Q: The target is a DUF3060 domain-containing protein from Pseudoleptotrichia goodfellowii.

Target sequence: MFPTVISILMHKIRKQKTAVKKAKSTKGKKIVINGASITKTVTLNGESLEITGASNHITVKGNVSSLTVNGADNTVTLDSVSSINVYGTSNKIYYKTAPSKSGKPSISVTGADSTVSKR

Starting minibinder sequence: EPPAKYELRLTVTLKSGKTYLIRARLLEGNVVELRVNDRVYTSIAEGVETRDEFIAAVMRVFVNNYRSEPELMDAFFKEALKVMRQ

Here is the predicted structure of the unmutated complex.
Amino acid sequence: MFPTVISILMHKIRKQKTAVKKAKSTKGKKIVINGASITKTVTLNGESLEITGASNHITVKGNVSSLTVNGADNTVTLDSVSSINVYGTSNKIYYKTAPSKSGKPSISVTGADSTVSKR
Amino acid sequence: EPPAKYELRLTVTLKSGKTYLIRARLLEGNVVELRVNDRVYTSIAEGVETRDEFIAAVMRVFVNNYRSEPELMDAFFKEALKVMRQ
């Protein structure tokens, strides 16, 4: 039986949880979603999220410290997020708010036709 | 030797004129092999059943190895999207 992407992800999550909970440290856990045409809703509480792939539709509830999107034709809808980084083509990112006073996250968009919009 | 179930071949040229030959295939055991010029990377990608899922798995291997090269990543994603839309 070969290790799976799921097994690698669970190992990373366990290590990050242990480090975060040990000393009131900043939340450093990273959740990874990799695929094509995934439709999924996740709930986060301060984790970072990395989405890599194509034509995924991800809804994120709760508070996200950092979103990174790498790919093509992904749509990501967020509640609260501190930082958004988008690489690739034709990705659409929507957020409601950010913890800063302005209510805006830091935003970096590289590539073509990707957008980040407040809802 | 039988051909790979899925294969991706791209040539990516940066604004500088530098050219990257990118070849990926799905090998036995759900192994994604990515070759970028003379460099070879492998990773296990479970649950790959379609061409688009294979391309997404290749995207992950590419990102894991070329995250610090944003121009190359952008060019790769543009070409990979063209293949998916064929």
């Amino acid at each position: 039986m070969f290790p799976t992407v799921i097994s690698i992800l669970m190992h990373k999550i366990r290590k990050q949880k242990t480090a975060v909970k040990k000393a009131k440290s900043t939340k450093g856990k990273k959740i990874v979603i990799n695929g094509a045409s995934i439709t999924k809703t996740v709930t986060l509480n301060g984790e970072s999220l990395e989405i890599t792939g194509a034509s995924n539709h991800i809804t994120v509830k709760g508070n996200v410290s950092s979103l990174t999107v790498n790919g093509a034709d992904n749509t990501v809808t967020l509640d609260s997020v501190s930082s958004i980084n988008v690489y690739g083509t034709s990705n659409k990112i929507y957020y409601k708010t950010a913890p800063s006073k302005s209510g805006k996250p830091s935003i970096s968009v590289t590539g073509a036709d990707s957008t980040v919009s407040k809802r | 030797e039988p051909p790979a179930k899925y294969e991706l071949r791209l040539t990516v040229t940066l604004k500088s004129g530098k050219t990257y030959l990118i070849r990926a295939r799905l090998l036995e055991g759900n192994v994604v092999e990515l070759r970028v010029n003379d460099r070879v990377y492998t990773s296990i990608a479970e649950g790959v059943e379609t061409r688009d899922e294979f391309i997404a798995a290749v995207m992950r291997v590419f990102v894991n190895n070329y995250r610090s090269e944003p121009e190359l990543m952008d060019a790769f994603f543009k070409e990979a999207l063209k293949v998916m839309r064929q």

A: Every structure described here, like every gain, loss or unchanged result, is a computational estimate rather than a measurement.

Q: The first trial changes the binder by D74A/L81H. What happens?

A: Both positions are in helix 2, where D74 rests against the target's G111 and L81 against its A72 and D73. The pair is predicted to improve binding and becomes the parent sequence. The binder sits differently, with A74 against target G111 and A112, while H81 touches target A54, A72 and D73 and hydrogen-bonds to S55 and D73. Histidine plausibly suits this partly polar patch by adding bonds leucine cannot make, though neither change is tested alone.

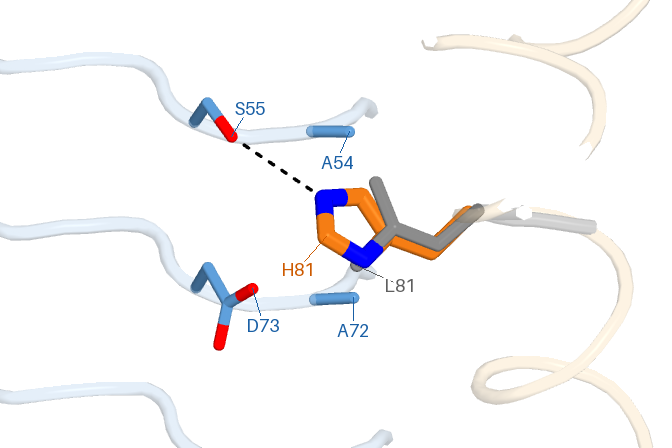
Binder L81H beside target A54, S55, A72 and D73, with the old side chain gray, the new one orange and target residues blue. These views use one predicted model apiece and draw its polar contacts as dashes; a bond that most other predictions lack is treated as absent in the text.

Q: What about D52K/R60K, in helix 1?

A: Binder D52 touches target A36, and R60 hydrogen-bonds to target N34 and forms a salt bridge with E50. The result is a large predicted loss, so the parent sequence stays. The lysines keep the A36 contact and the salt bridge, but the N34 bond disappears, as does binder A74's contact with target G111. These modest differences do not readily explain so large a drop.

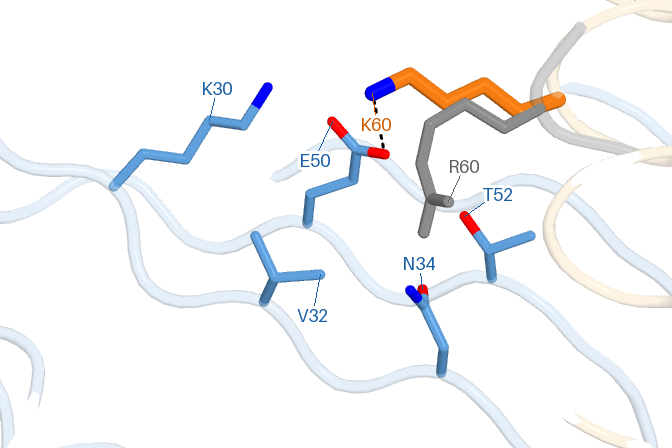
Binder R60K near target K30, V32, N34, E50 and T52.

Q: How does V63I fare?

A: V63, in helix 1, lies against the target's N70 and Y87. The variant is expected to be a weaker binder and is dropped. Isoleucine keeps both partners, but the binder shifts, picking up contacts with target T4, I6 and M10 while its F77 loses target N70. There may be too little room here for the extra carbon.

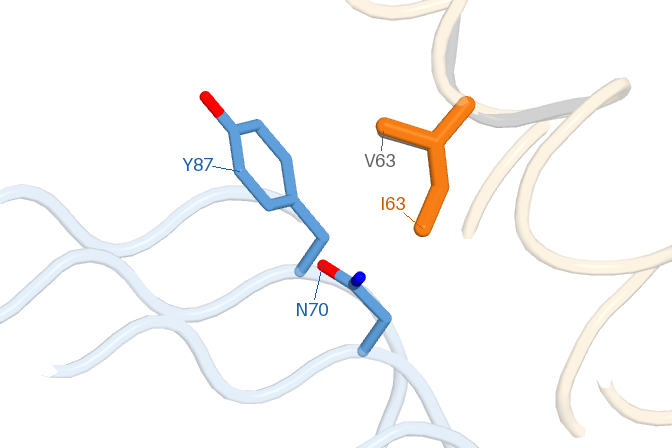
Binder V63I against target N70 and Y87.

Q: And E49K/E53D?

A: The binder's loop residue E49 only grazes target K21, and E53 in helix 1 only grazes target T18. Together the changes are expected to reduce affinity, and they are not kept. K49 finds no stable partner and D53 just brushes target N34. Such marginal contacts leave the loss unexplained.

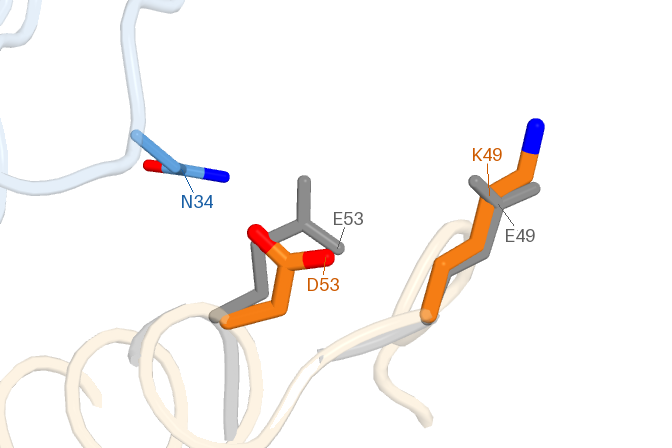
Binder E49K/E53D, shown with target N34.

Q: What does M59I/A74R do?

A: M59 in helix 1 sits on the target's T52 and G53, and A74 on its G111 and A112. This trial is predicted to impair binding severely, leaving the parent sequence in place. No reliable bound arrangement emerges, so the new contacts are unknown. A branched isoleucine or a long arginine might fit poorly so near the target backbone, but their effects cannot be separated.

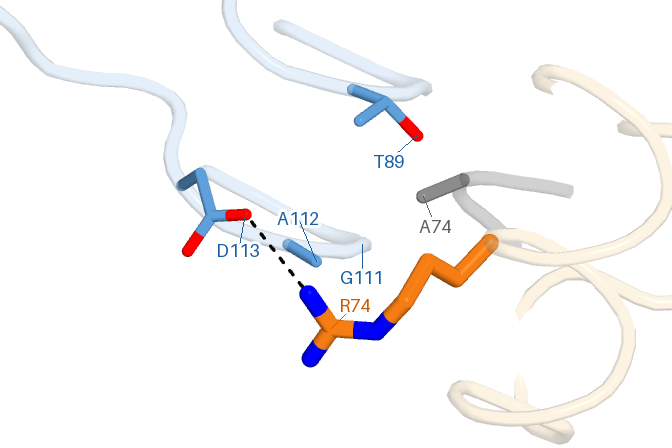
Binder A74R near target T89, G111, A112 and D113.

Q: What comes of R60S/R67L?

A: Binder R60 bonds with target N34 and E50, while R67, in the loop between the helices, leans on target Y87. The variant is expected to be a much weaker binder and is set aside. It cannot be placed on the target with confidence. Serine may cover too little surface, or leucine may suit the loop poorly; either could be responsible.

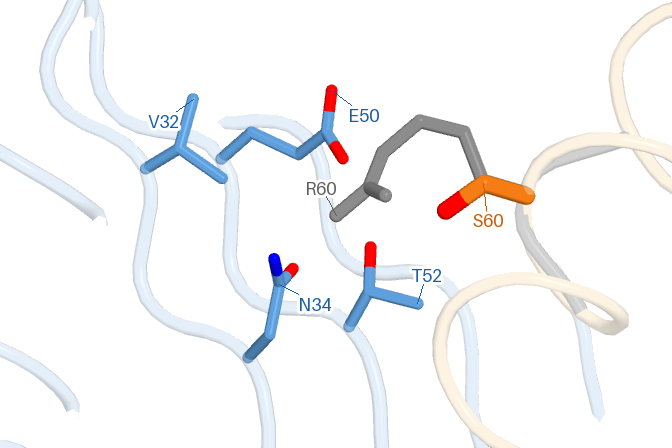
Binder R60S near target V32, N34, E50 and T52.

Q: How about A56G/F77Y?

A: A56 in helix 1 touches target N34 and T52, and F77 in helix 2 lies across target N70, G71 and G88. The pair is predicted to diminish binding sharply and is discarded. Its position on the target is uncertain. Glycine could loosen the helix, and tyrosine's hydroxyl could be hard to bury, but the trial does not distinguish these.

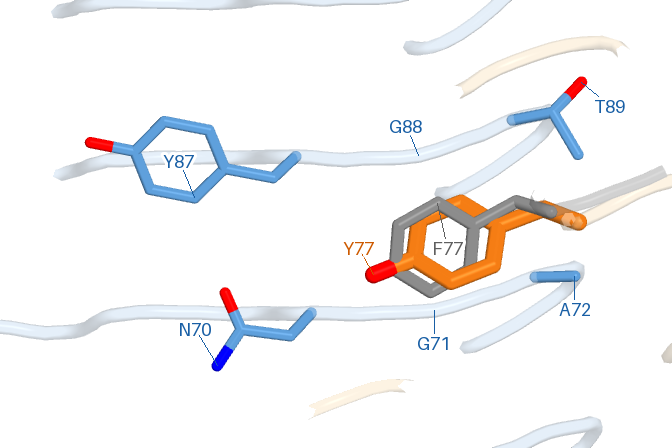
Binder F77Y among target N70, G71, Y87 and G88.

Q: What happens with F77S alone?

A: This replaces the ring that covers target N70, G71 and G88. It brings a large predicted loss, so F77 stays. No dependable complex is modelled. Glycines leave the target backbone open to a broad, flat side chain, and serine is probably too small and polar to cover it.

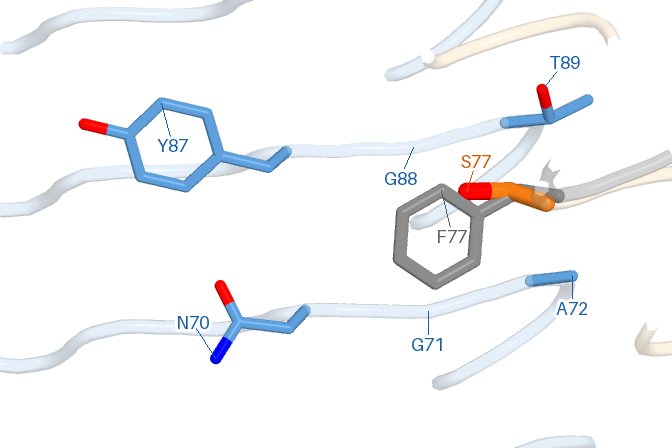
Binder F77S facing target N70, G71, Y87 and G88.

Q: And M84Q?

A: M84, near the end of helix 2, spans the target's G35, A36, G53 and A54. Glutamine is expected to reduce affinity and is not adopted. The binder shifts, and Q84 touches target A36 and hydrogen-bonds to the backbone of A54. That bond apparently fails to repay the loss of methionine's wider nonpolar contact.

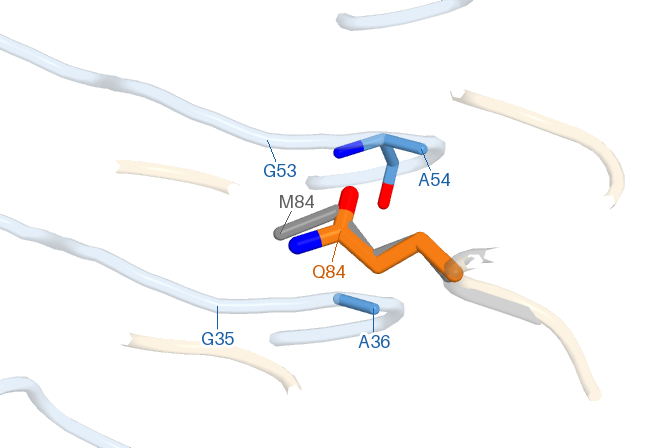
Binder M84Q beside target G35, A36, G53 and A54.

Q: What is the prediction for F77N?

A: The parent sequence still has phenylalanine over target N70, G71 and G88. Asparagine is predicted to impair binding greatly and is rejected. The binder again has no well-defined placement. Together with serine, this suggests that the patch favors a large nonpolar face over small hydrogen-bonding groups.

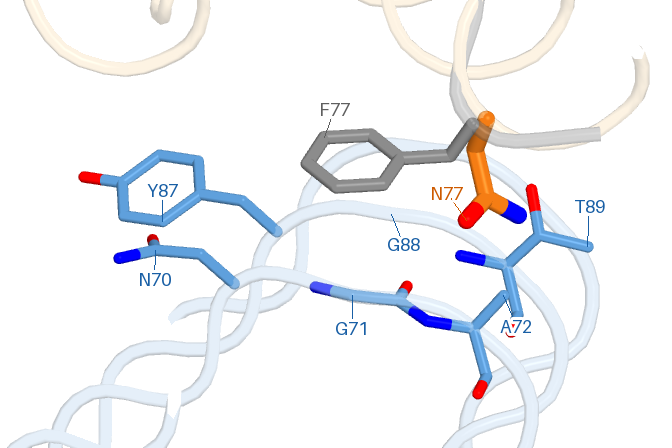
Binder F77N facing target N70, G71, Y87 and G88.

Q: Where does D52Q/A74V lead?

A: Binder D52 contacts target A36, and A74 lies close to target G111 and A112. The predicted loss is large, and the parent sequence is unchanged. The modelled complex is too uncertain to show new contacts. Valine is bulkier than alanine and less suited to a helix, which may matter, but D52Q could also contribute.

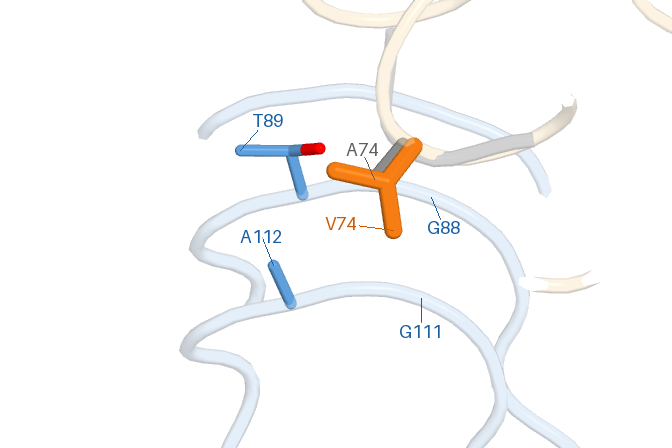
Binder A74V near target G88, T89, G111 and A112.

Q: What about A56H/H81N?

A: A56 nestles against target N34 and T52, while H81 touches target A54 and A72 and hydrogen-bonds to S55 and D73. This variant is expected to be a far weaker binder and goes no further. It has no convincing bound position. Histidine may crowd position 56, or asparagine may fall short of H81's partners.

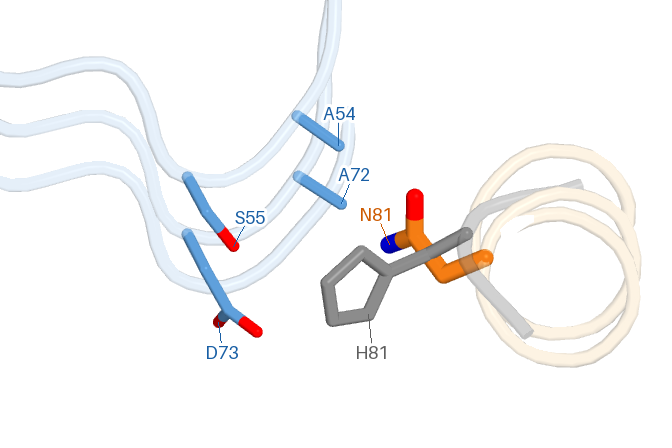
Binder H81N beside target A54, S55, A72 and D73.

Q: How does P70G compare?

A: P70, at the start of helix 2, only skims the target's T110 and G111. Predicted binding is about the same, and the parent sequence keeps proline. The binder shifts, but glycine skims the same residues, suggesting that this side chain contributes little in this arrangement.

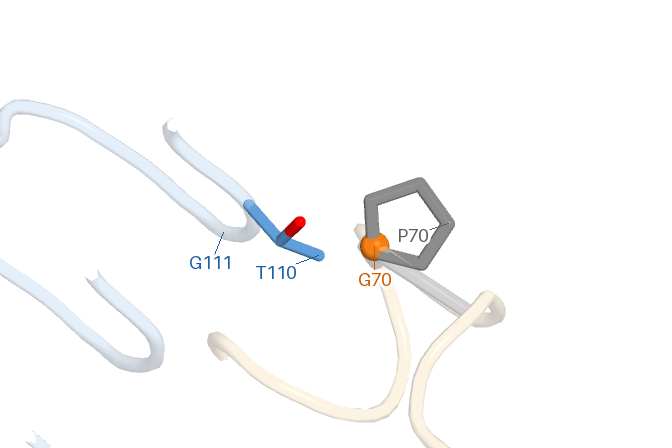
Binder P70G near target T110 and G111.

Q: What does R60V do?

A: It removes the arginine that hydrogen-bonds to target N34 and pairs with the charge of E50. The change is predicted to boost binding and joins the parent sequence. V60 rests on target N34 and T52. As the binder shifts, its A56 gains target G35 and A36 and its M59 gains G71, while its V63 and R67 leave target Y87 and its A74 leaves G111. A compact nonpolar side chain may let helix 1 settle more snugly, which long lysine or small polar serine might not allow.

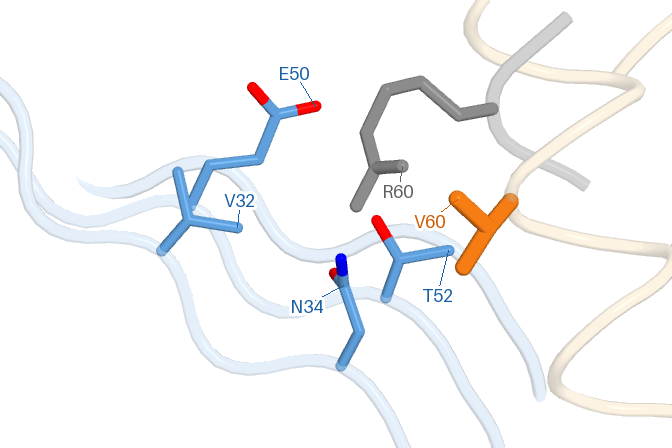
Binder R60V near target V32, N34, E50 and T52.

Q: And F77S/H81S?

A: F77 now covers target N70, G71, Y87 and G88, and H81 touches target A72, D73 and T89, hydrogen-bonding to D73. The pair is expected to reduce affinity greatly and is not retained. No trustworthy placement results. Removing both rings probably strips helix 2 of much of its contact surface, though F77S alone already gives a large predicted loss in the earlier parent sequence, so the share of H81S is unclear.

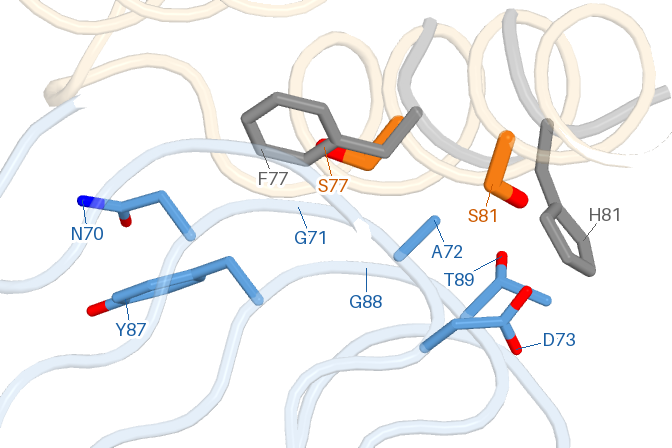
Binder F77S/H81S over target N70, G71, A72, D73, Y87, G88 and T89.

Q: What happens with N64E/M73R?

A: N64 in helix 1 has no lasting contact with the target, and M73 in helix 2 leans on target Y87. The combination is expected to enhance affinity and is carried forward. E64 touches target I6, and R73 keeps Y87 while hydrogen-bonding to target N70. The binder shifts, its A56 leaves target A36, and its strand 4 pairs with the target's N-terminal segment: binder I44 and E46 form backbone hydrogen bonds with target I6 and I8, and binder S43 touches I6. Arginine's long stem and polar tip may help, as may the strand pairing, but neither change can be credited alone.

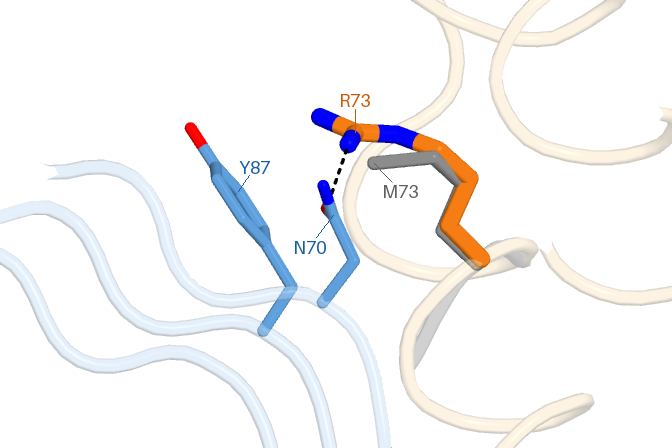
Binder M73R beside target N70 and Y87.

Q: How does I44P fare?

A: I44, in strand 4, touches target V5 and makes backbone hydrogen bonds with I6 and I8. Proline is predicted to diminish binding, so isoleucine remains. P44 hardly reaches target I8, and in the shifted complex binder S43 no longer rests on target I6, while binder E49 loses a salt bridge to target K12. Proline lacks a backbone amide hydrogen, so it probably disrupts the strand pairing.

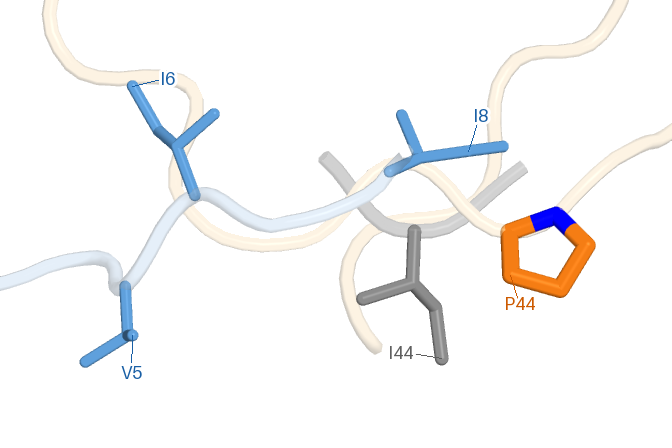
Binder I44P alongside target V5, I6 and I8.

Q: What about S43P/A74L?

A: S43 in strand 4 touches target I6 and hydrogen-bonds to its backbone, and A74 now sits against target T110. The outcome is a large predicted loss, and the parent sequence stands. P43 has no consistent target contact, while L74 touches target Y87 and T110. Binder E49 loses its salt bridge to target K12, P70 its contact with target Y87, and R73 its hydrogen bond to target N70. Proline may distort the strand, and leucine may displace its helix neighbors.

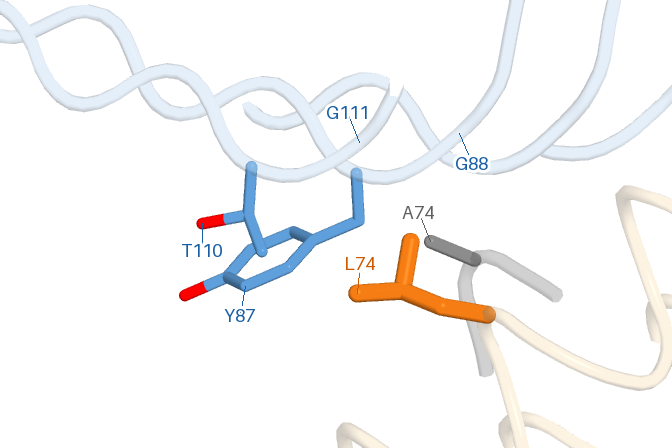
Binder A74L near target Y87, G88, T110 and G111.

Q: Which design comes out best overall?

A: The one carrying R60V/N64E/M73R/D74A/L81H. It is expected to be a much stronger binder than the starting design, and its interface is modelled with confidence.

Final sequence: EPPAKYELRLTVTLKSGKTYLIRARLLEGNVVELRVNDRVYTSIAEGVETRDEFIAAVMVVFVENYRSEPELRAAFFKEAHKVMRQ

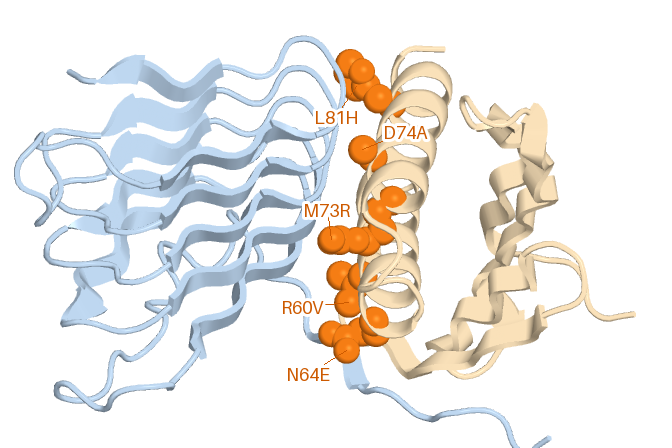
The whole final complex, with the target pale blue, the binder pale orange and the side chains of R60V/N64E/M73R/D74A/L81H as orange spheres.

Q: What does this target want from a binder?

A: The predictions favor nonpolar cover for its glycine- and alanine-rich surface. The clearest case is binder F77, over target N70, G71, Y87 and G88. Single changes also support methionine at binder position 84, against target A54, and compact valines at 60 and 63, the former against target I8, N34 and T52 and the latter against N70. Binder A56, M59 and A74 complete this face, though the evidence for them comes only from paired changes.

Around it, the favored design has side chains that both pack and hydrogen-bond: binder H81 with target D73, and binder R73 with target Y87 and N70. Binder residues 43 to 46 pair as a strand with target I6 to M10, flanked by binder E64 on target I6 and by salt bridges from binder E49 and E53 to target K12.

The predictions argue against small polar residues at binder position 77, glutamine at 84, isoleucine at 63 and proline in the pairing strand. Less certainly, they also disfavor replacing the alanines at 56 and 74 with bulkier side chains.